# Design review: a minibinder against a Desulfosarcina response regulator

The binder covered two helices and the neighboring loops of its target, a response regulator transcription factor from Desulfosarcina. This surface mixed aromatic and aliphatic side chains with several glutamates. Nothing was tested in the laboratory: all structures and binding outcomes were computed.

Target sequence, possibly a single domain: MKSILIVDDDANAREALRRTLERAGYTVLQACDGNEAIEWFNNHHPDLVIMDLFMPEKEGLETIFDLKREHKDIKIIAISGGWKVGSQNYLEAALELGADDYIAKPFNSETLMTTINKALSASVS

Starting minibinder, 64 residues: SMTPKYLVRVMAVALLKEAAEMEGLTQEQQDAVAELRRIANTDAGDDEDRLKSARRYRRILLGP

Computed backbone of the complex, before any changes:
Amino acid sequence: MKSILIVDDDANAREALRRTLERAGYTVLQACDGNEAIEWFNNHHPDLVIMDLFMPEKEGLETIFDLKREHKDIKIIAISGGWKVGSQNYLEAALELGADDYIAKPFNSETLMTTINKALSASVS
Amino acid sequence: SMTPKYLVRVMAVALLKEAAEMEGLTQEQQDAVAELRRIANTDAGDDEDRLKSARRYRRILLGP
Repeated sequence: MKSILIVDDDANAREALRRTLERAGYTVLQACDGNEAIEWFNNHHPDLVIMDLFMPEKEGLETIFDLKREHKDIKIIAISGGWKVGSQNYLEAALELGADDYIAKPFNSETLMTTINKALSASVS
Repeated sequence: SMTPKYLVRVMAVALLKEAAEMEGLTQEQQDAVAELRRIANTDAGDDEDRLKSARRYRRILLGP
């Protein structure tokens, strides 16, 4: 069974995402910020991370950078934070820092599952 | 390479691109843009201080 770590400071968004992923058969781990996400790797090795880029303390780009430096094989999907304007530039920056793909909000379950399946199926480059 | 200097540069460039799409920047936001340009164009200074600055300028431009 594959495990997914959700990193998002919005508890409602995180819970909705958790329910969707558990319904799809994944084991779900949760973190509310980048520091908590890093701490999970002390005791767990998730197969994939879903990273909301827009968090108050250790933000998503910084967290992607740190995770990829220490865990080069980890799969990361970046998700845009809740800006009034699209955050395309930040999502592209996430790819530059090592994210495997991104999803812009808003998204549906089909887009989410397709992106996850693609990332989990890809060979480590 | 994946160095702290690279991270800071990537963050600064991403924020500058977002700011270019914004209208009616306040003086504080315009000052933040000027400082982000300095960060994007030089690696001088302490990386942790530069990272803290980039986080502050993100909050000024895009909100908390």

At the start, the binder's first helix ran from the target's Phe65 and Leu97 to its Asn89 and Tyr90. The third helix formed salt bridges to the target's Glu59 and Glu62. A script chose the mutations, all in the binder, and each candidate was compared with its parent, the best design up to that point.

## Prolines in place of Leu7 and Leu51

With prolines in place of Leu7 and Leu51, the candidate was predicted to bind more weakly. Leu7, in the first helix, had rested against the target's Glu62, Phe65 and Leu97, and Leu51, in the third, against Glu62. The candidate could not be placed reliably. Proline lacks the backbone hydrogen that a helix needs, so distortion may have compounded the lost packing. The parent was kept.

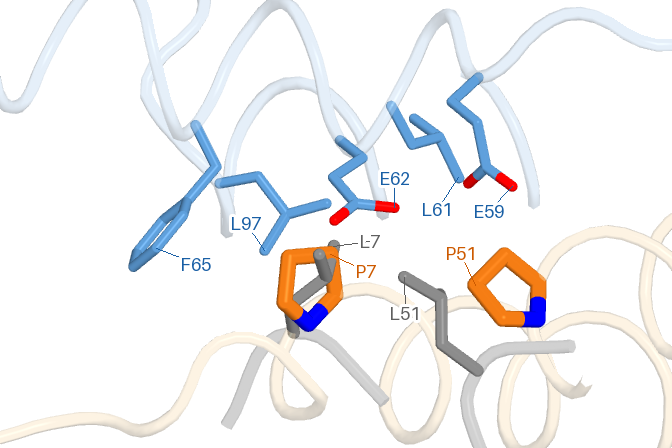
Prolines in place of Leu7 and Leu51 near target Glu62, Phe65 and Leu97, with old side chains gray, new ones orange and target residues blue. The close-ups each come from a single predicted structure, whose polar contacts are dashed; a bond that most other predictions lack is treated as absent in the text.

## Alanine in place of Glu21

Alanine in place of Glu21 left predicted binding about the same and was not adopted. The first-helix glutamate had hydrogen-bonded to the target's Asn89, whereas alanine made no lasting contact. That bond apparently contributed little, as is common where water can substitute for a polar partner.

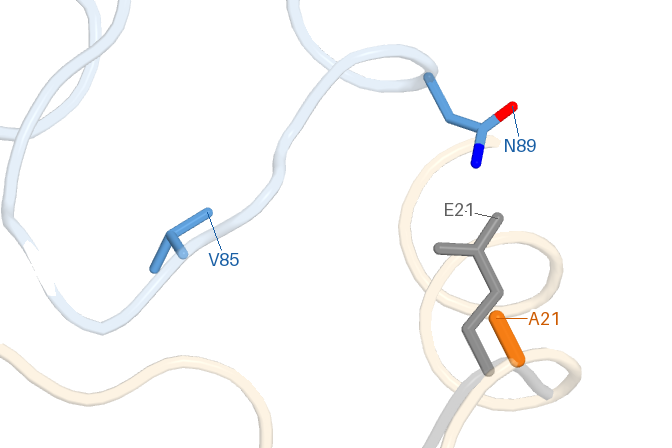
Alanine in place of Glu21, with target Val85 and Asn89.

## Valine in place of Leu15, tyrosine in place of Arg59

A candidate carrying valine in place of Leu15 and tyrosine in place of Arg59 was predicted to bind much like the parent, which stayed. The smaller valine still reached the target's Tyr90 from the first helix, and neither side chain at third-helix position 59 engaged the target steadily. The binder's Met11 lost its packing against target Glu62 without evident cost.

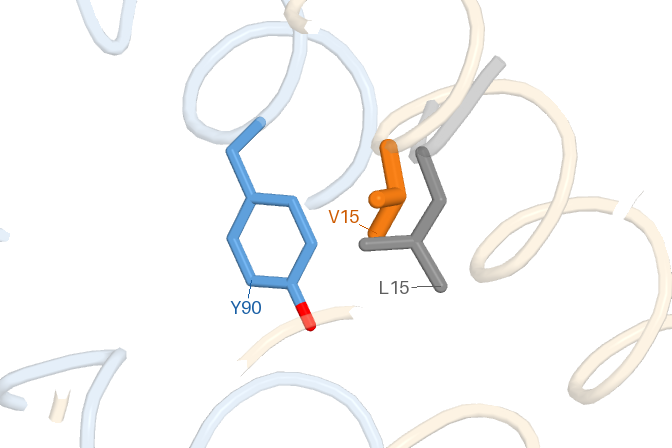
Valine in place of Leu15, beside target Tyr90.

## Leucine in place of Ala14, tyrosine in place of Glu21

Leucine in place of Ala14, with tyrosine in place of Glu21, gave a candidate predicted to bind far more weakly, and it was dropped. Ala14 had sat against the target's Tyr90, and Glu21 had bonded to its Asn89. No dependable complex emerged. Leucine may have crowded a close approach of the first helix, although the bulky tyrosine could also have been responsible.

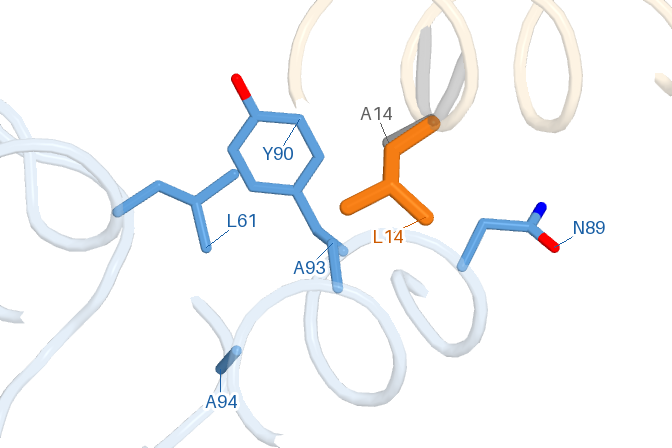
Leucine in place of Ala14, laid onto the parent's pose, with target Leu61, Tyr90 and Ala93.

## Valine in place of Pro4, phenylalanine in place of Met11

Predicted binding weakened with valine in place of Pro4 and phenylalanine in place of Met11, so neither was retained. In the first helix, Pro4 had only grazed the target's Phe65 and Arg69, while Met11 had lain against its Glu62. The new binding arrangement was uncertain. A rigid ring may have fitted less well than flexible methionine, but this candidate did not separate the mutations.

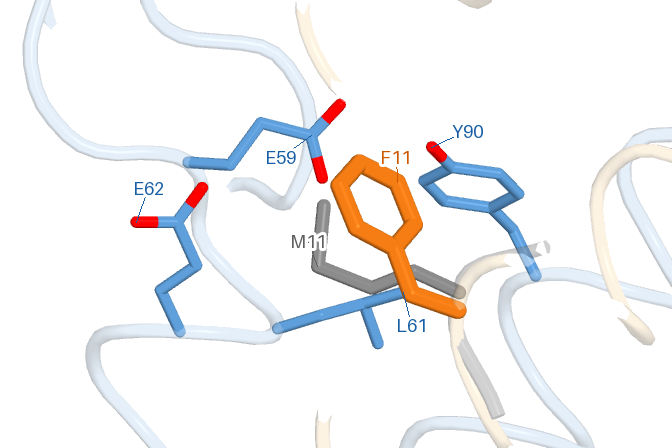
Phenylalanine in place of Met11, with target Leu61, Glu62 and Tyr90.

## Lysine in place of Glu21, glutamate in place of Gln29

With lysine in place of Glu21 and glutamate in place of Gln29, the candidate was predicted to bind more tightly and became the parent. Position 21 traded its bond to the target's Asn89 for packing against target Val85 and a hydrogen bond to that residue's backbone. In the second helix, where Gln29 had lacked a steady partner, Glu29 formed a salt bridge with target Lys84.

The binder's Met22 also met Val85, and its Glu18 gained a bond to the backbone of target Gln88. A fuller grip around this loop probably explained the gain, though neither mutation could be credited alone.

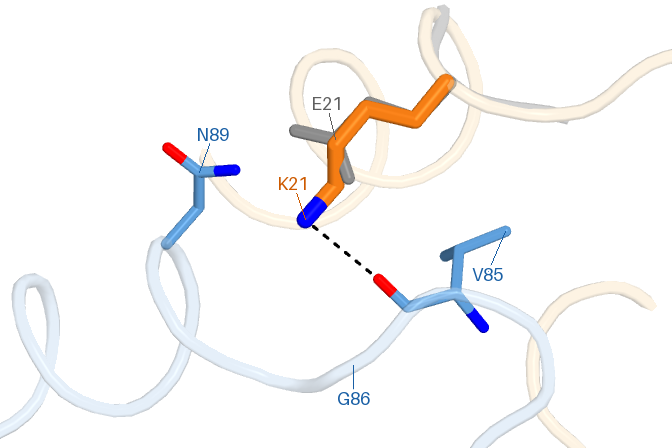
Lysine in place of Glu21, with target Val85, Gly86 and Asn89.

## Asparagine in place of Val10, arginine in place of Lys21

Asparagine in place of Val10 and arginine in place of Lys21 weakened predicted binding and were discarded. Val10 had nestled against the target's Ala93, Glu96 and Leu97, but polar asparagine kept only Leu97. Arginine merely brushed the region around target Val85, without lysine's backbone bond, and the binder's Tyr6 stopped packing against Glu96. Either first-helix mutation could have caused the decline.

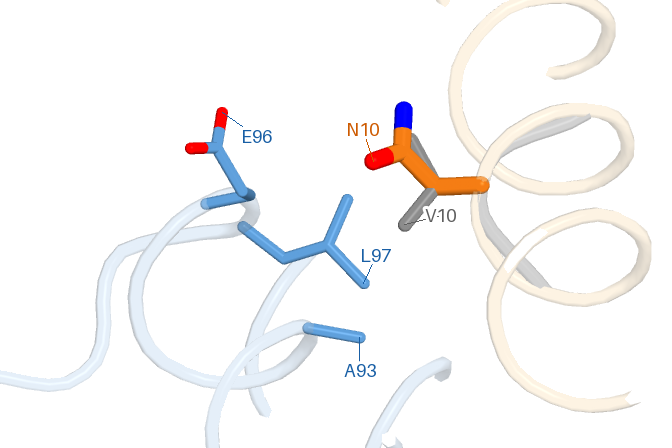
Asparagine in place of Val10, with target Ala93, Glu96 and Leu97.

## Phenylalanine in place of Arg58

Phenylalanine in place of Arg58 made no clear difference to predicted binding, and arginine stayed. From the third helix, it had formed a salt bridge with the target's Glu59 and hydrogen bonds to the backbone of target Leu53 and Met55. Phenylalanine lost these, kept the packing against target Phe54 and Tyr90, and added Trp83. Aromatic packing seemingly made up for the polar interactions.

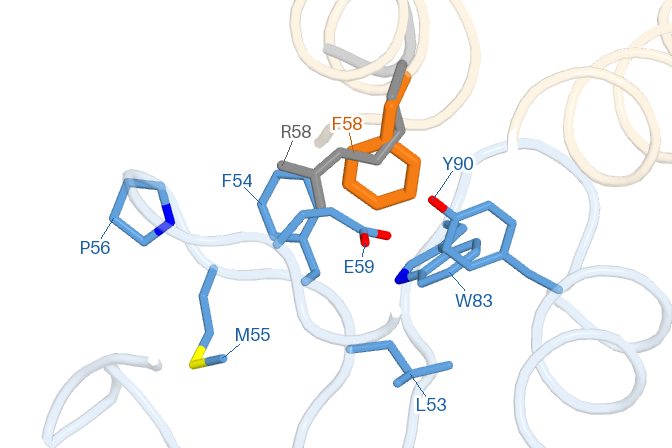
Phenylalanine in place of Arg58, with target Phe54, Glu59, Trp83 and Tyr90.

## Valine in place of Ala14, phenylalanine in place of Lys17

The candidate with valine in place of Ala14 and phenylalanine in place of Lys17 was predicted to bind much more weakly and was set aside. These first-helix positions had touched the target's Tyr90 and Asn89, respectively, and the mutant had no well-defined placement. Enlarging Ala14 had again accompanied a large loss, suggesting limited room, but again a second mutation clouded the cause.

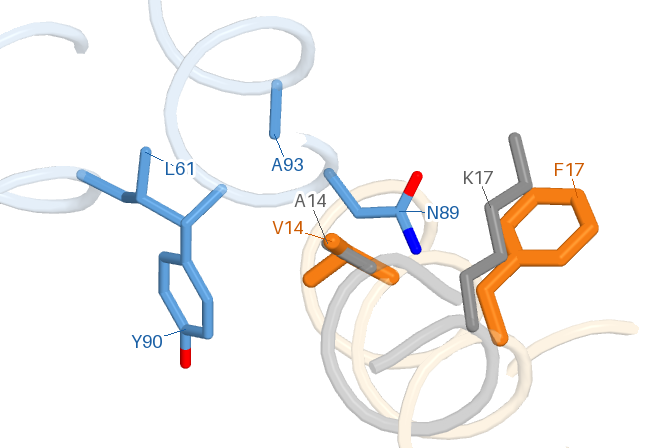
Valine in place of Ala14 and phenylalanine in place of Lys17, with target Asn89 and Tyr90.

## Leucine in place of Ala54

Leucine in place of Ala54 yielded a candidate predicted to bind more tightly, and it was carried forward. Neither residue at this third-helix position made steady contact with the target, so the contacts did not explain the gain. The larger hydrophobic side chain may have improved packing within the binder.

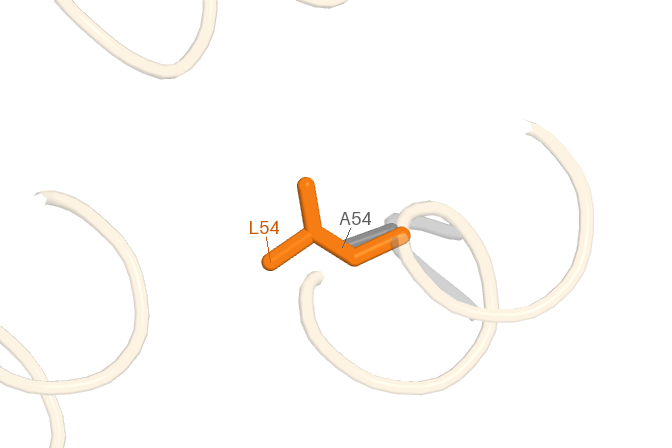
Leucine in place of Ala54, with no target residue near enough to show.

## Lysine in place of Glu18, glutamine in place of Arg59

Far weaker binding was predicted for lysine in place of Glu18 with glutamine in place of Arg59, and the parent stood. From the first helix, Glu18 had hydrogen-bonded to the target's Asn89 and to the backbone of Gln88, Asn89 and Tyr90. Arg59 had bonded to the backbone of target Pro56. The candidate found no reliable position. Lysine's side chain cannot accept hydrogen bonds as glutamate's does, a likely cause, though losing Arg59 may have contributed.

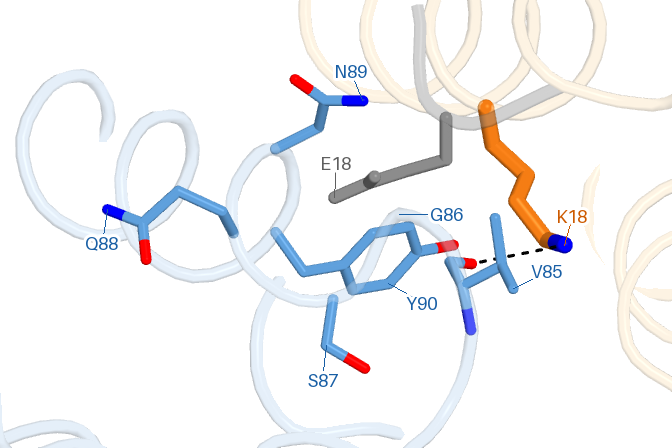
Lysine in place of Glu18, with target Ser87, Gln88, Asn89 and Tyr90.

## Alanine in place of Arg38

With alanine in place of Arg38, the candidate was predicted to bind about as tightly as the parent and was not kept. Neither side chain held on to the target from this second-helix position, which probably explained why removing the charge mattered little.

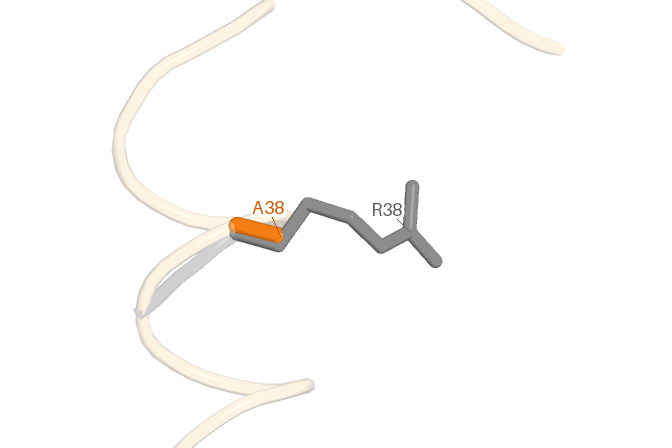
Alanine in place of Arg38, with no target residue in range.

## Glutamate in place of Val13, alanine in place of Arg38

Pairing glutamate in place of Val13 with alanine in place of Arg38 left predicted binding essentially level, and the parent remained. Neither position had a persistent target contact before or after. Although it lay in the first helix, position 13 apparently sat outside the binding face.

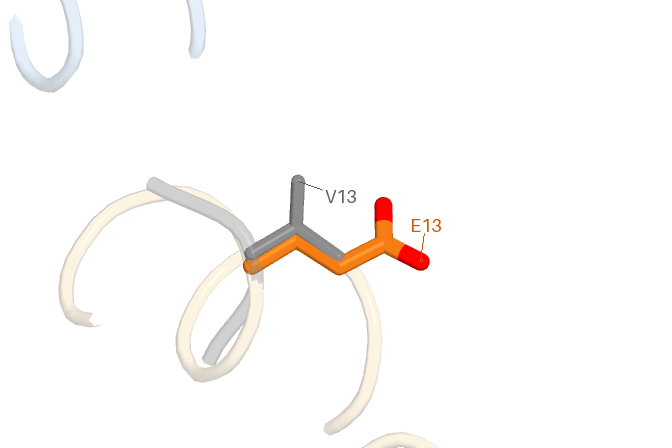
Glutamate in place of Val13, with no target residue close enough to draw.

## Asparagine in place of Leu7, serine in place of Leu51

Asparagine in place of Leu7 and serine in place of Leu51 produced a candidate predicted to bind far more weakly, which went no further. The leucines had flanked the target's Glu62, with Leu7 also covering its Phe65 and Leu97. No trustworthy complex was obtained. Since the loss occurred without prolines, hydrophobic bulk at one or both positions probably mattered, for the interface or for the fold.

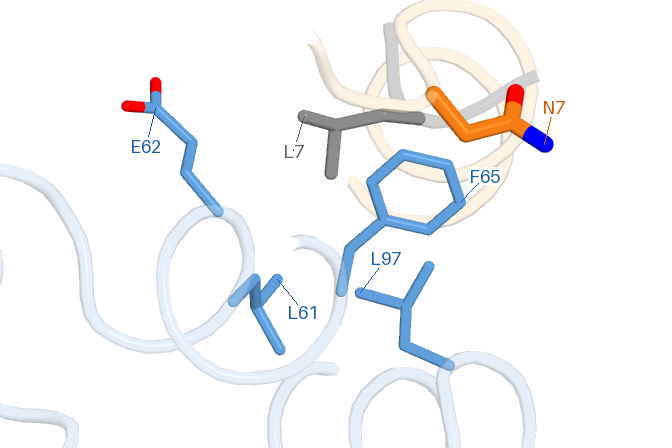
Asparagine in place of Leu7, with target Glu62, Phe65 and Leu97.

## Glutamate in place of Val13

On its own, glutamate in place of Val13 had no appreciable effect on predicted binding, so valine stayed. Position 13 again lacked a steady target partner. The binder's Leu62 picked up packing against target Phe54, without apparent benefit.

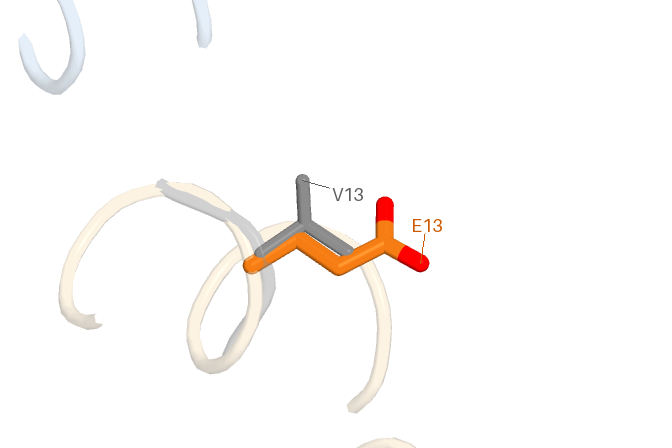
Glutamate in place of Val13, with no target residue nearby.

## Valine in place of Pro4, phenylalanine in place of Tyr6

Predicted binding held roughly steady with valine in place of Pro4 and phenylalanine in place of Tyr6, and neither was adopted. Valine packed against the target's Phe65, which proline had only skimmed. Phenylalanine, lacking tyrosine's hydroxyl, kept target Leu97 but lost the hydrogen bond and packing with Glu96, which the binder's Val10 also left. Gains and losses may have cancelled. The tolerance of valine here cast suspicion on phenylalanine at position 11 in the earlier pairing.

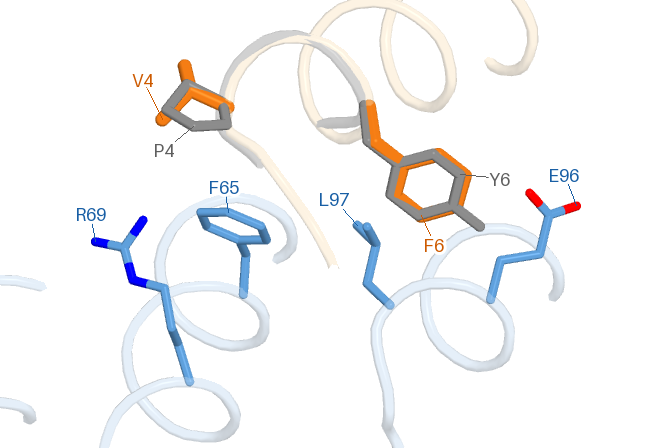
Valine in place of Pro4 and phenylalanine in place of Tyr6, with target Phe65, Glu96 and Leu97.

## Alanines in place of Leu36 and Asn41

The candidate with alanines in place of Leu36 and Asn41 was predicted to bind more tightly and replaced the parent. Neither second-helix position had steady target contacts before or after. Elsewhere, the binder's Glu18 gained packing against target Tyr90, and its Arg55 against target Glu57 and Glu59. Binder Arg58 and Arg59 lost their bonds to the backbone of target Met55 and Pro56, respectively, and Arg58 stopped packing against Glu59. These mixed shifts gave no clear explanation, although alanine's preference for helices may have steadied the fold.

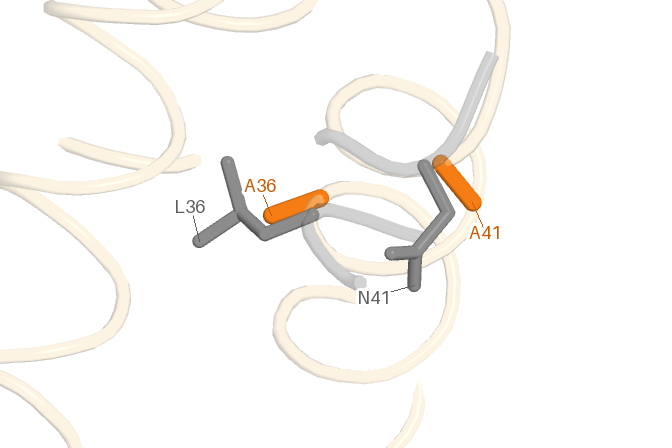
Alanines in place of Leu36 and Asn41, with no target residue close enough to show.

## Lysine in place of Glu18

With only lysine in place of Glu18, the candidate was predicted to bind far more weakly, and glutamate was retained. Glu18 had lain against the target's Ser87, Asn89 and Tyr90, bonding to Asn89 and to the backbone of Gln88 and Asn89. The mutant could not be positioned with confidence, and this time the loss belonged to a single mutation. These target residues began a helix, where exposed backbone NH groups would be expected to favor a carboxylate over a positive charge.

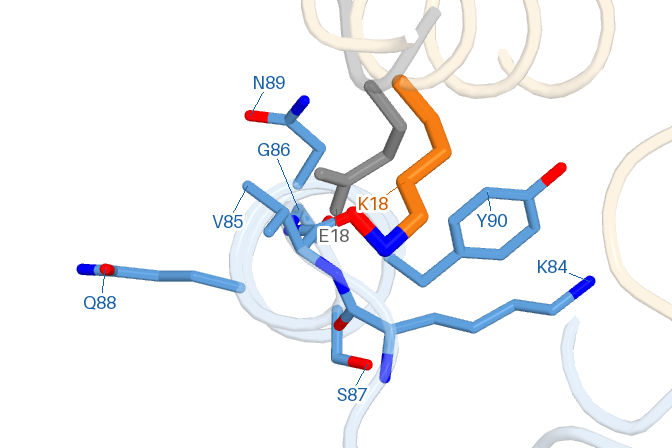
Lysine in place of Glu18, with target residues Lys84 through Tyr90.

## The resulting design

The best design carried lysine in place of Glu21, glutamate in place of Gln29, alanines in place of Leu36 and Asn41, and leucine in place of Ala54. It was predicted to bind far more tightly than the start, with a confidently modelled interface, although the salt bridge from Glu29 to target Lys84 no longer appeared.

Final sequence: SMTPKYLVRVMAVALLKEAAKMEGLTQEEQDAVAEARRIAATDAGDDEDRLKSLRRYRRILLGP

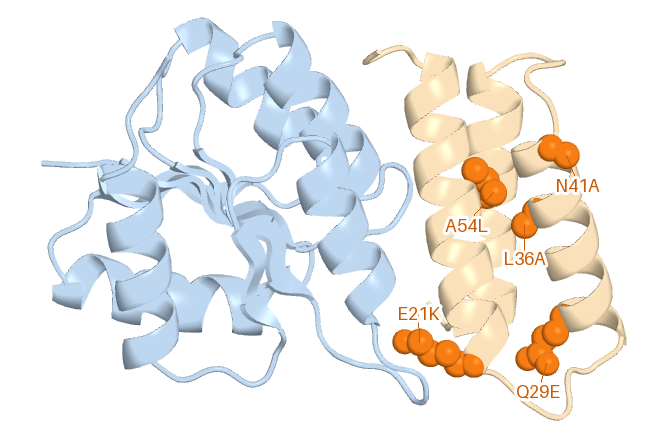
The whole final complex, with the target pale blue, the binder pale orange and side chains that differ from the start as orange spheres.

## What the predictions favored

The clearest preference was for glutamate at binder position 18, bonded to the start of the target helix around Gln88 and Asn89. Paired mutations suggested, less firmly, hydrophobic side chains at positions 7 and 10 against target Phe65, Ala93 and Leu97, a flexible methionine at 11, a small alanine at 14 against target Tyr90, and leucine at 51. Lysine at 21 appeared to suit the target's Val85 loop. Arg55 and Arg58 of the binder matched the target's Glu62 and Glu59, though an aromatic ring served about as well at 58. Outside the contacts, the predictions favored leucine at 54 and the alanine pair at 36 and 41, and were indifferent to the mutations tried at 13 and 38.

Above all, they argued against reversing the charge at 18. They also disfavored candidates with proline or polar residues at 7 and 51, and those that included a polar residue at 10, a ring at 11 or added bulk at 14.